Designing a minibinder against a Flavobacterium HicB antitoxin

The exposed edge of a β-strand is already hydrogen bonded to water, so a binder must replace those bonds while accommodating the side chains on either side. In the type II toxin-antitoxin system HicB family antitoxin from Flavobacterium, such an edge lies between a helix and a sheet face where nonpolar and acidic groups mingle. However plausible they seem, all structures and binding effects described here are computed, not measured.

Target sequence: MRIKVKIEKAKDGSYWGTTQNIPGVVTADGSTLDELKGNLKVAIELYIEAAEEHEKEIYEKLAKGFELEI

Starting binder: NPPFVATAMNFSSNDPDSIKERVDIHLEEAEPLRKDARVGRLADEIERRADRFVKNGVTEKKKERLKRLFRVYARALRAAQ

Predicted complex (target, then binder):
């Protein structure tokens, strides 16, 4: 599944990512885009655990694998 | 849509305006669930703390307390659904 991410640069130079196309929201930051991508994947794994318990349709899509579209 | 809302936030920034902006995004996304008493109380506390960051600045201790509170809030959201 492709997860669309909106990227914004904060005044302190950090990058913030916000998910755009999943129910609810996942956000993360990082000092580089690579760090942001890693931190966002960690947060999305927590989201997937919640989806397994409550929403099988989104869980099944994400469990097959996801890519961040940045 | 409204029946499933999951939330996760992972940050290291010390910029109070950026932190507040992201907290507001998360709270707004789960707004319909604030009618749950536990979710509502946790959301109010998170909002108050993020507002204090903007007014008074950020420390590592306050940032870690907010992160812990947000994890409790995320669990409360799951339980309310």
């Amino acid at each position: 599944m492709r997860i669309k991410v909106k990227i914004e640069k904060a005044k302190d130079g950090s990058y913030w990512g916000t998910t755009q196309n999943i129910p609810g929201v996942v956000t993360a930051d990082g000092s580089t885009l690579d760090e942001l991508k890693g931190n966002l994947k960690v947060a999305i794994e927590l989201y997937i655990e919640a989806a397994e318990e409550h929403e099988k349709e989104i869980y099944e899509k994400l469990a097959k694998g996801f890519e961040l579209e940045i | 849509n409204p029946p499933f809302v999951a939330t996760a936030m992972n940050f290291s920034s010390n910029d109070p305006d950026s932190i507040k902006e992201r907290v507001d995004i998360h709270l707004e996304e789960a707004e319909p669930l604030r009618k749950d008493a536990r979710v509502g109380r946790l959301a109010d506390e998170i909002e108050r703390r993020a507002d204090r960051f903007v007014k008074n600045g950020v420390t590592e201790k306050k940032k870690e307390r907010l992160k812990r509170l947000f994890r409790v809030y995320a669990r409360a959201l799951r339980a309310a659904q």

The binder's strand, from Ala6 to Asn10, pairs with target Val25, Thr27 and Asp29. Its first helix covers the sheet around target Trp16, and its Phe4 and Arg78 meet the target's helix. Every change is made in the binder, and each mutant is built on and compared with the best design so far.

The mutant p.Phe4Leu + p.Asn14Leu + p.His26Asp is predicted to weaken binding. Binder Phe4 originally lies against the target's helix, His26 covers target Val25 to Thr27, and Asn14 only grazes target Asp12. Losing two rings may cost packing, but the mutant cannot be placed reliably enough to tell.

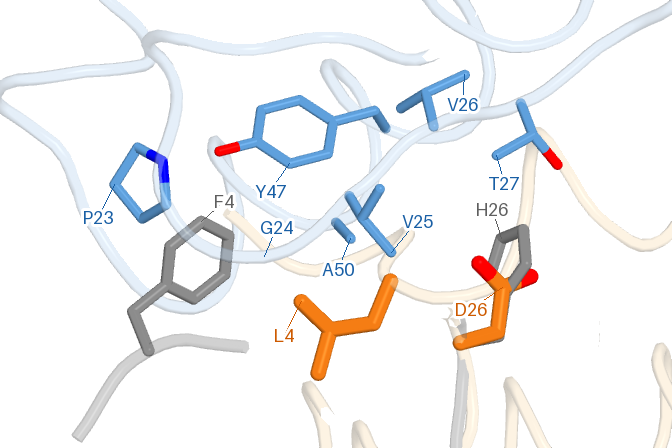
The changes p.Phe4Leu + p.His26Asp are overlaid on the earlier pose near target Val25, Thr27 and Tyr47, with old side chains gray, new ones orange and target residues blue. Dashes in these pictures mark polar contacts in a single prediction; the description keeps to bonds found in a majority of the models.

With p.Arg22Gln + p.Glu28Lys + p.Glu29Ala, computed binding goes up greatly. In the binder's first helix, Gln22 gives up arginine's salt bridge to target Glu8 but hydrogen bonds to target Thr27 and Asp29, still packing against Trp16. Binder Ala29 keeps its contact with target Val25, Lys28 has no lasting partner, and Ile25 gains target Trp16 and Thr18. Shorter, uncharged side chains may let the helix settle onto the sheet, though no single change can be credited. All three are carried forward in the new best design so far.

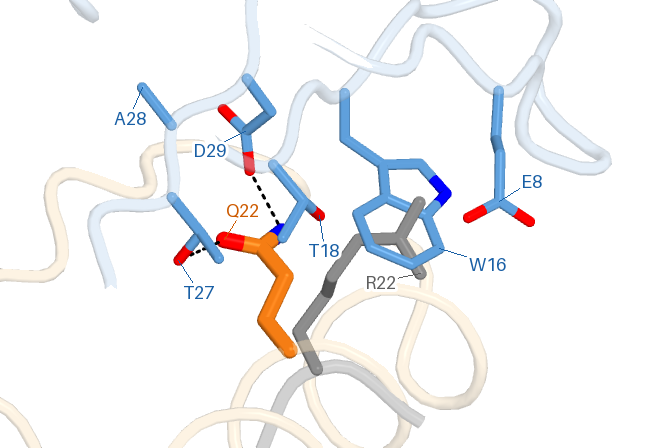
The change p.Arg22Gln is shown with target Glu8, Trp16, Thr27 and Asp29.

The mutant p.Asp15Glu + p.His26Ala is expected to be a much weaker binder. Binder Asp15, in a loop, hydrogen bonds to the backbone of target Lys11, while His26 both packs against and hydrogen bonds to target Thr27. Glutamate may overreach, and alanine has no ring or polar group to offer, but no dependable pose emerges.

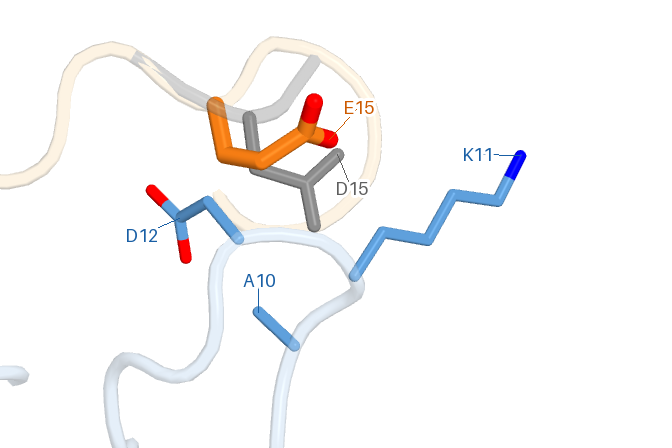
The change p.Asp15Glu is shown with target Ala10, Lys11 and Asp12.

Computed binding goes down sharply with p.Val5Leu + p.His26Gln. Binder Val5, in the loop before the strand, nestles among target Pro23, Ala51 and Glu55, whereas leucine merely brushes Gly24. Binder Gln26 still hydrogen bonds to target Thr27 but loses Val25 and Val26, suggesting that it replaces histidine's polarity without its flat packing surface.

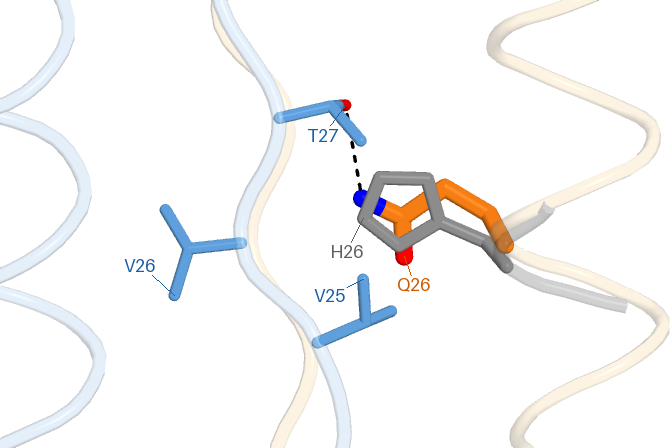
The change p.His26Gln is shown with target Val25, Val26 and Thr27.

The combination p.Val5Leu + p.His26Gln + p.Glu60Asp is predicted to be strongly deleterious. Binder Leu5 has no stable contact, and Gln26 retains only its hydrogen bond to target Thr27. Binder position 60, in the third helix, has no steady partner as either acid, so the two repeated changes are the likelier cause.

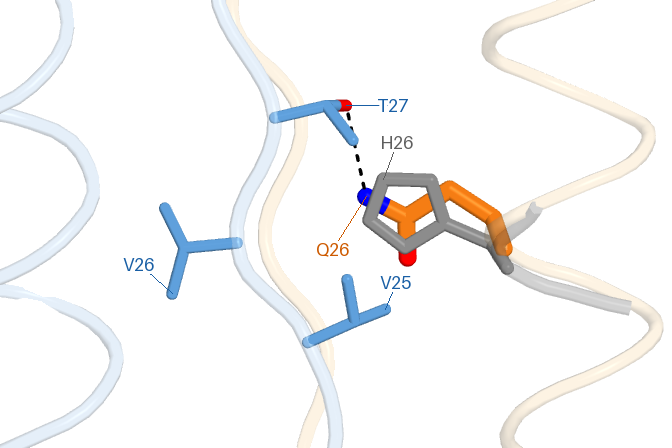
Target Val25, Val26 and Thr27 are drawn around p.His26Gln.

Introducing p.Pro3Asp + p.Phe4Tyr + p.Asn14Lys is predicted to weaken binding. Binder Phe4, which by now rests on target Gly24, moves to target His54 and Glu55 as tyrosine. Binder positions 3 and 14 make little contact before or after. Binder Thr7 loses its hydrogen bond to the backbone of target Val25, so the rearranged loop may disturb the adjoining strand.

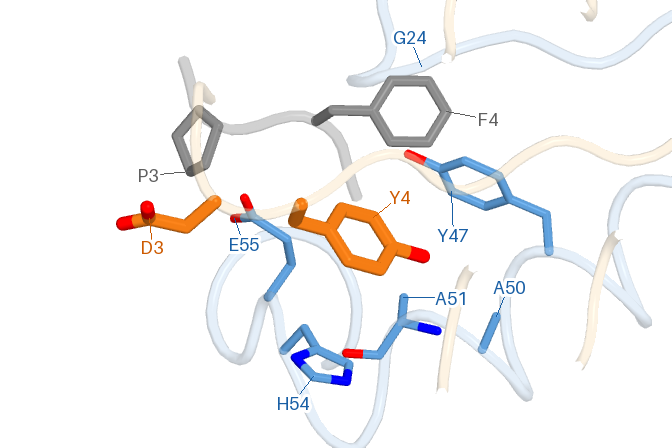
The changes p.Pro3Asp + p.Phe4Tyr are shown with target Gly24, His54 and Glu55.

For p.Thr7Trp + p.Phe11His + p.Asp15Tyr, computed binding goes down steeply. Large rings replace binder Thr7 and Asp15, two small hydrogen bonding partners of the target's backbone, while Phe11 only skims target Asp29 to begin with. Crowding is plausible, but the mutant's position is too uncertain to confirm it.

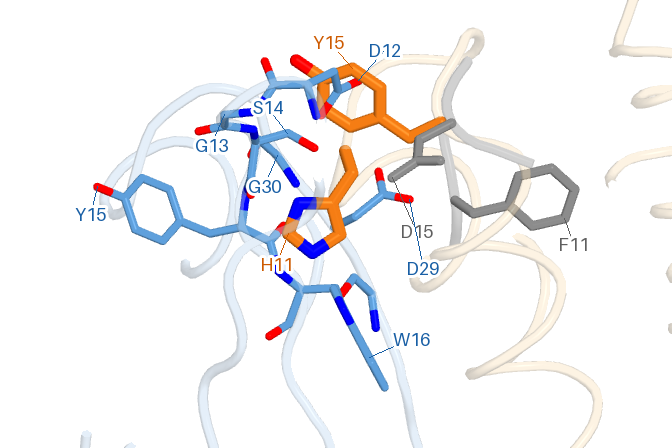
The changes p.Phe11His + p.Asp15Tyr are overlaid on the earlier pose near target Asp12, Trp16 and Asp29.

The mutant p.His26Gln + p.Thr59Ser is expected to be a weaker binder. Binder Gln26 again holds target Thr27 but not Val25 or Val26, and binder Thr7 and Gln22 each lose a hydrogen bond. Binder position 59 has no steady target contact either way, which points to the missing histidine ring.

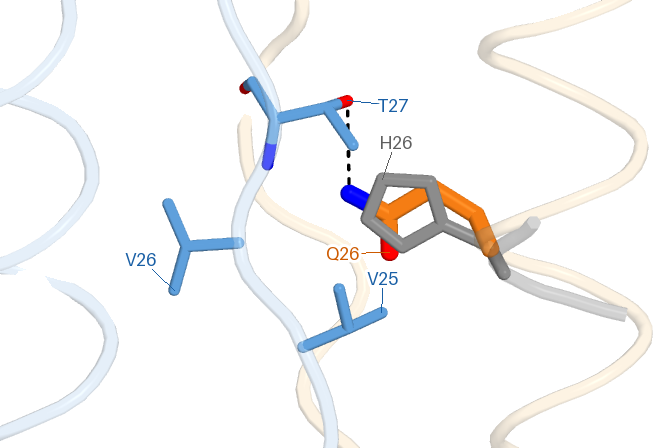
The change p.His26Gln appears beside target Val25, Val26 and Thr27.

Together, p.Met9Leu + p.Gln22Met + p.Ala29Val are predicted to be deleterious. Binder Met22 packs against target Trp16, Thr27 and Ala28 but cannot reproduce glutamine's hydrogen bonds. Binder Val29 adds contact with target Gly24, and strand position 9 remains marginal. The extra nonpolar contact apparently fails to repay the polar losses.

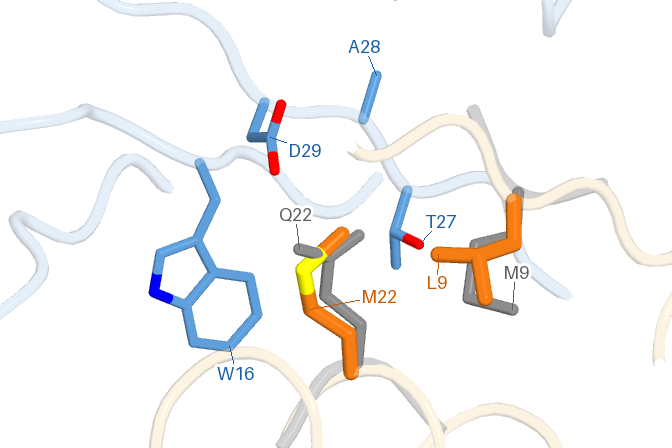
The changes p.Met9Leu + p.Gln22Met are shown with target Trp16, Thr27, Ala28 and Asp29.

The set p.Ile25Val + p.His26Ala + p.Ala29Tyr is predicted to weaken binding greatly. Binder Val25 keeps only target Trp16 of isoleucine's three partners, and Ala26 scarcely reaches the target's strand. Binder Tyr29 gains a hydrogen bond to the backbone of target Gly24, but binder Asn10 loses its backbone pairing with target Asp29. Reshaping this helix face may unsettle the strand alongside.

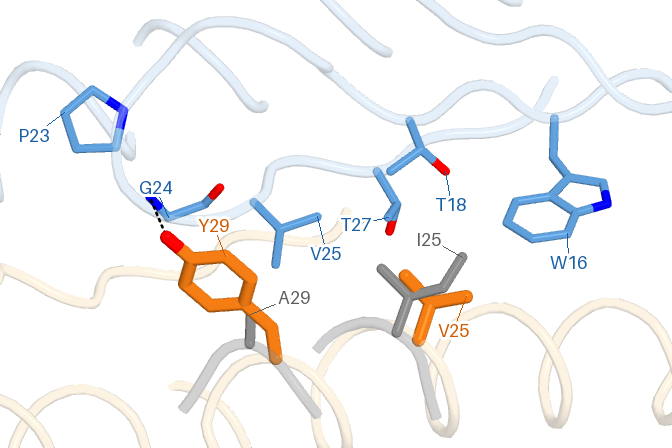
The changes p.Ile25Val + p.Ala29Tyr are shown with target Trp16, Thr18, Gly24 and Val25.

Computed binding goes down with p.Val5His + p.Ser12Tyr. Binder His5 loses all of valine's contacts. In the loop after the strand, binder Tyr12 keeps the backbone hydrogen bond to target Asp29 and reaches Asn39, but loses serine's side-chain bond. A small hydroxyl group probably suits that carboxylate better.

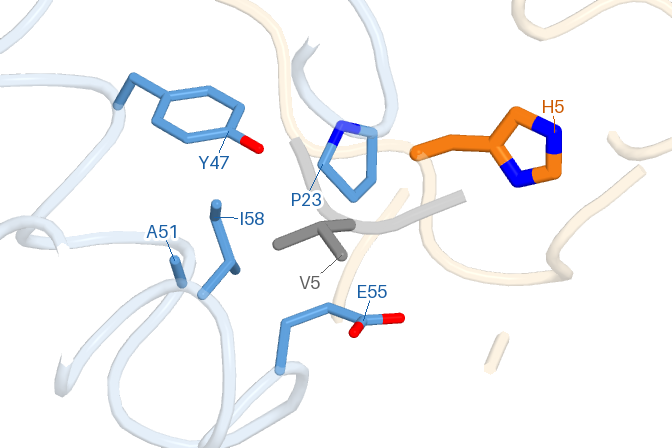
The change p.Val5His is shown with target Pro23, Ala51 and Glu55.

The mutant p.Ala6Leu + p.Phe11Leu + p.Ser13Pro is expected to be a far weaker binder. Binder Ala6 fits against target Tyr47, where leucine may lack room, and proline has no backbone NH to continue Ser13's bond to target Asp29. Binder Phe11 has little contact to lose. With no reliable pose, these explanations remain tentative.

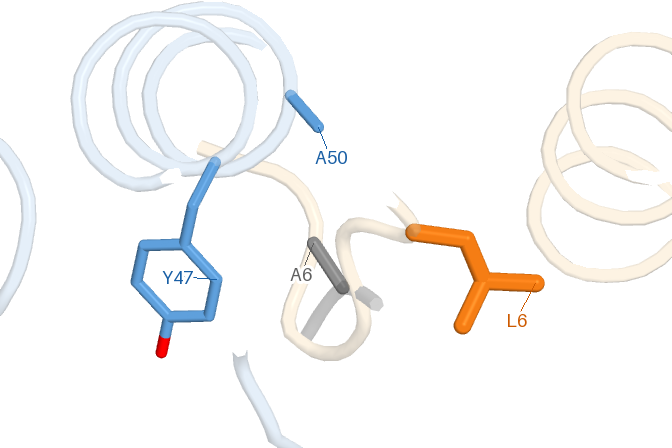
The change p.Ala6Leu is overlaid on the earlier pose near target Tyr47 and Ala50.

The changes p.Pro3Leu + p.Ser18Asn + p.Gln22Met are predicted to be highly deleterious. Binder Leu3 loses a faint contact with target Pro23, while Asn18, in the first helix, packs more fully against target Ala10 and Trp16. Binder Met22 again forfeits glutamine's hydrogen bonds, and Thr7 and Asp15 lose theirs to the target's backbone. Once more, packing seems a poor exchange for these bonds.

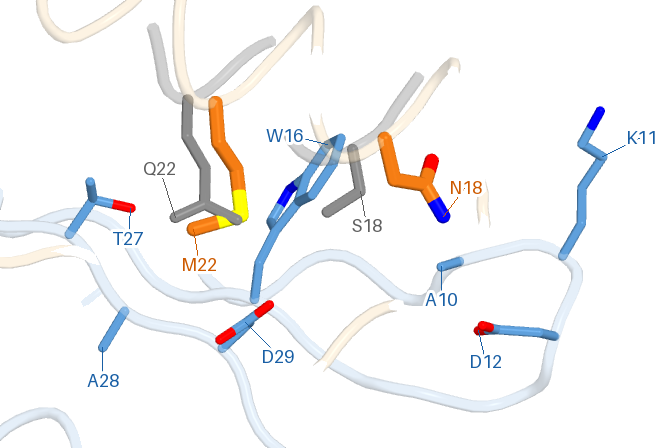
The changes p.Ser18Asn + p.Gln22Met are shown with target Ala10, Trp16, Thr27 and Asp29.

The combination p.Val5Ile + p.Glu21Lys + p.Thr59Ser is predicted to be neutral and is not retained. Binder Ile5 loses valine's packing and just touches target Gly24. Binder Lys21 stays on target Trp16 and removes a like-charge pairing with target Glu8, while Ser59 has no steady partner. A loss and a gain may cancel, or both may be small.

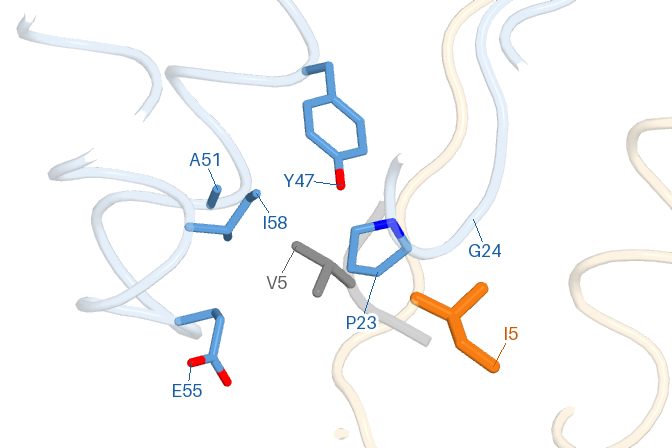
The change p.Val5Ile is shown with target Pro23, Gly24, Ala51 and Glu55.

With p.Gln22Ala + p.Arg78His, computed binding goes down markedly. Binder Ala22 still touches target Trp16 but loses Thr27 and Asp29, and binder Glu21 and Ile25 lose contact with that tryptophan. Binder His78, in the third helix, meets target Ala50 and His54 just as arginine does, making position 22 the likelier cause.

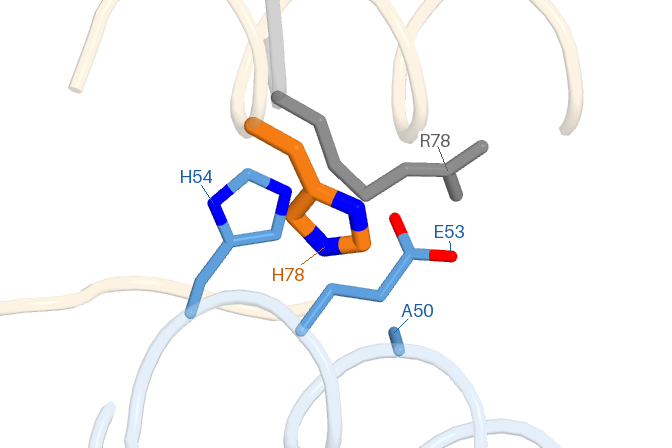
The change p.Arg78His is shown with target Ala50, Glu53 and His54.

The mutant p.Ile25Val + p.Arg52Asp is predicted to strengthen binding. Binder Val25 keeps target Trp16 but loses Thr18 and Val25, and binder Gln22 lets go of target Thr27. Binder position 52, in the second helix, has no steady target contact before or after. The contacts do not explain the gain, and neither change is tested alone. Both are carried forward in the new best design so far.

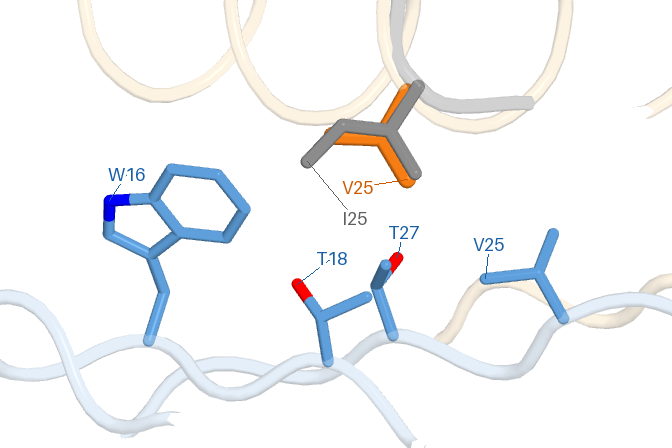
The change p.Ile25Val is shown with target Trp16, Thr18, Val25 and Thr27.

The mutant p.Val5Leu + p.Glu21Arg + p.Lys62Asp is expected to be a weaker binder. Binder Leu5 again loses valine's three partners, Arg21 stays on target Trp16, and position 62, in the third helix, has no lasting contact. Relieving the like charge near target Glu8 and restoring binder Gln22's bond to target Thr27 evidently do not suffice.

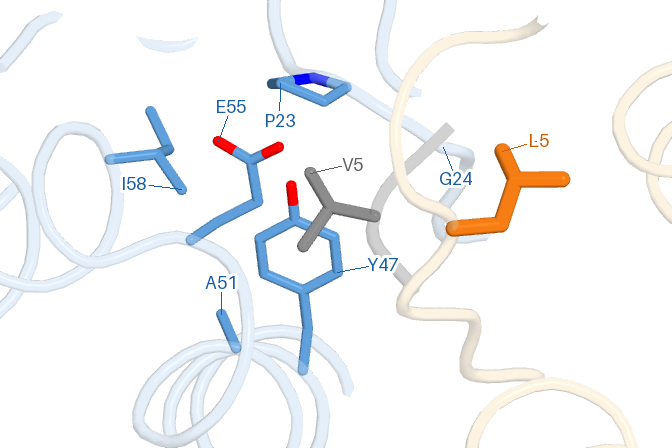
The change p.Val5Leu is shown with target Pro23, Gly24, Ala51 and Glu55.

The best design overall carries p.Arg22Gln + p.Ile25Val + p.Glu28Lys + p.Glu29Ala + p.Arg52Asp. It has a confidently modelled interface and is predicted to bind far more strongly than the starting design.

Final binder: NPPFVATAMNFSSNDPDSIKEQVDVHLKAAEPLRKDARVGRLADEIERRADDFVKNGVTEKKKERLKRLFRVYARALRAAQ

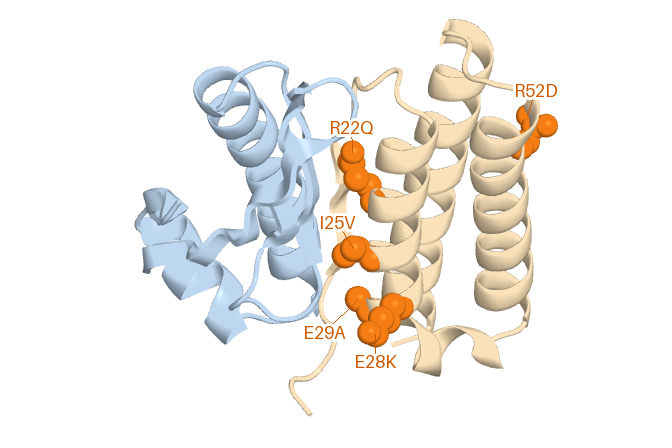
The final complex is shown with the target pale blue, the binder pale orange and side chains that differ from the start as orange spheres.

Against this target, the predictions favor a binder strand that pairs with target Val25, Thr27 and Asp29 through binder Ala6, Ala8 and Asn10, with the small alanines facing the target's helix. Compact side chains flank this pairing: binder Val5 fits against target Pro23 and Ala51, Ser12 bonds to target Asp29, and Thr7 and Asp15 bond to the target's backbone.

On the binder's first helix, the predictions favor His26 for combined packing and hydrogen bonding, Gln22 to bridge target Trp16 and Asp29, and small nonpolar residues at 25 and 29. They disfavor replacing His26, making position 22 nonpolar, putting leucine at 5 or proline at 13, and adding bulk at 6, 7, 12 or 15. Because every mutant combines changes, these preferences are inferences, firmest at binder positions 22 and 26, where different combinations agree.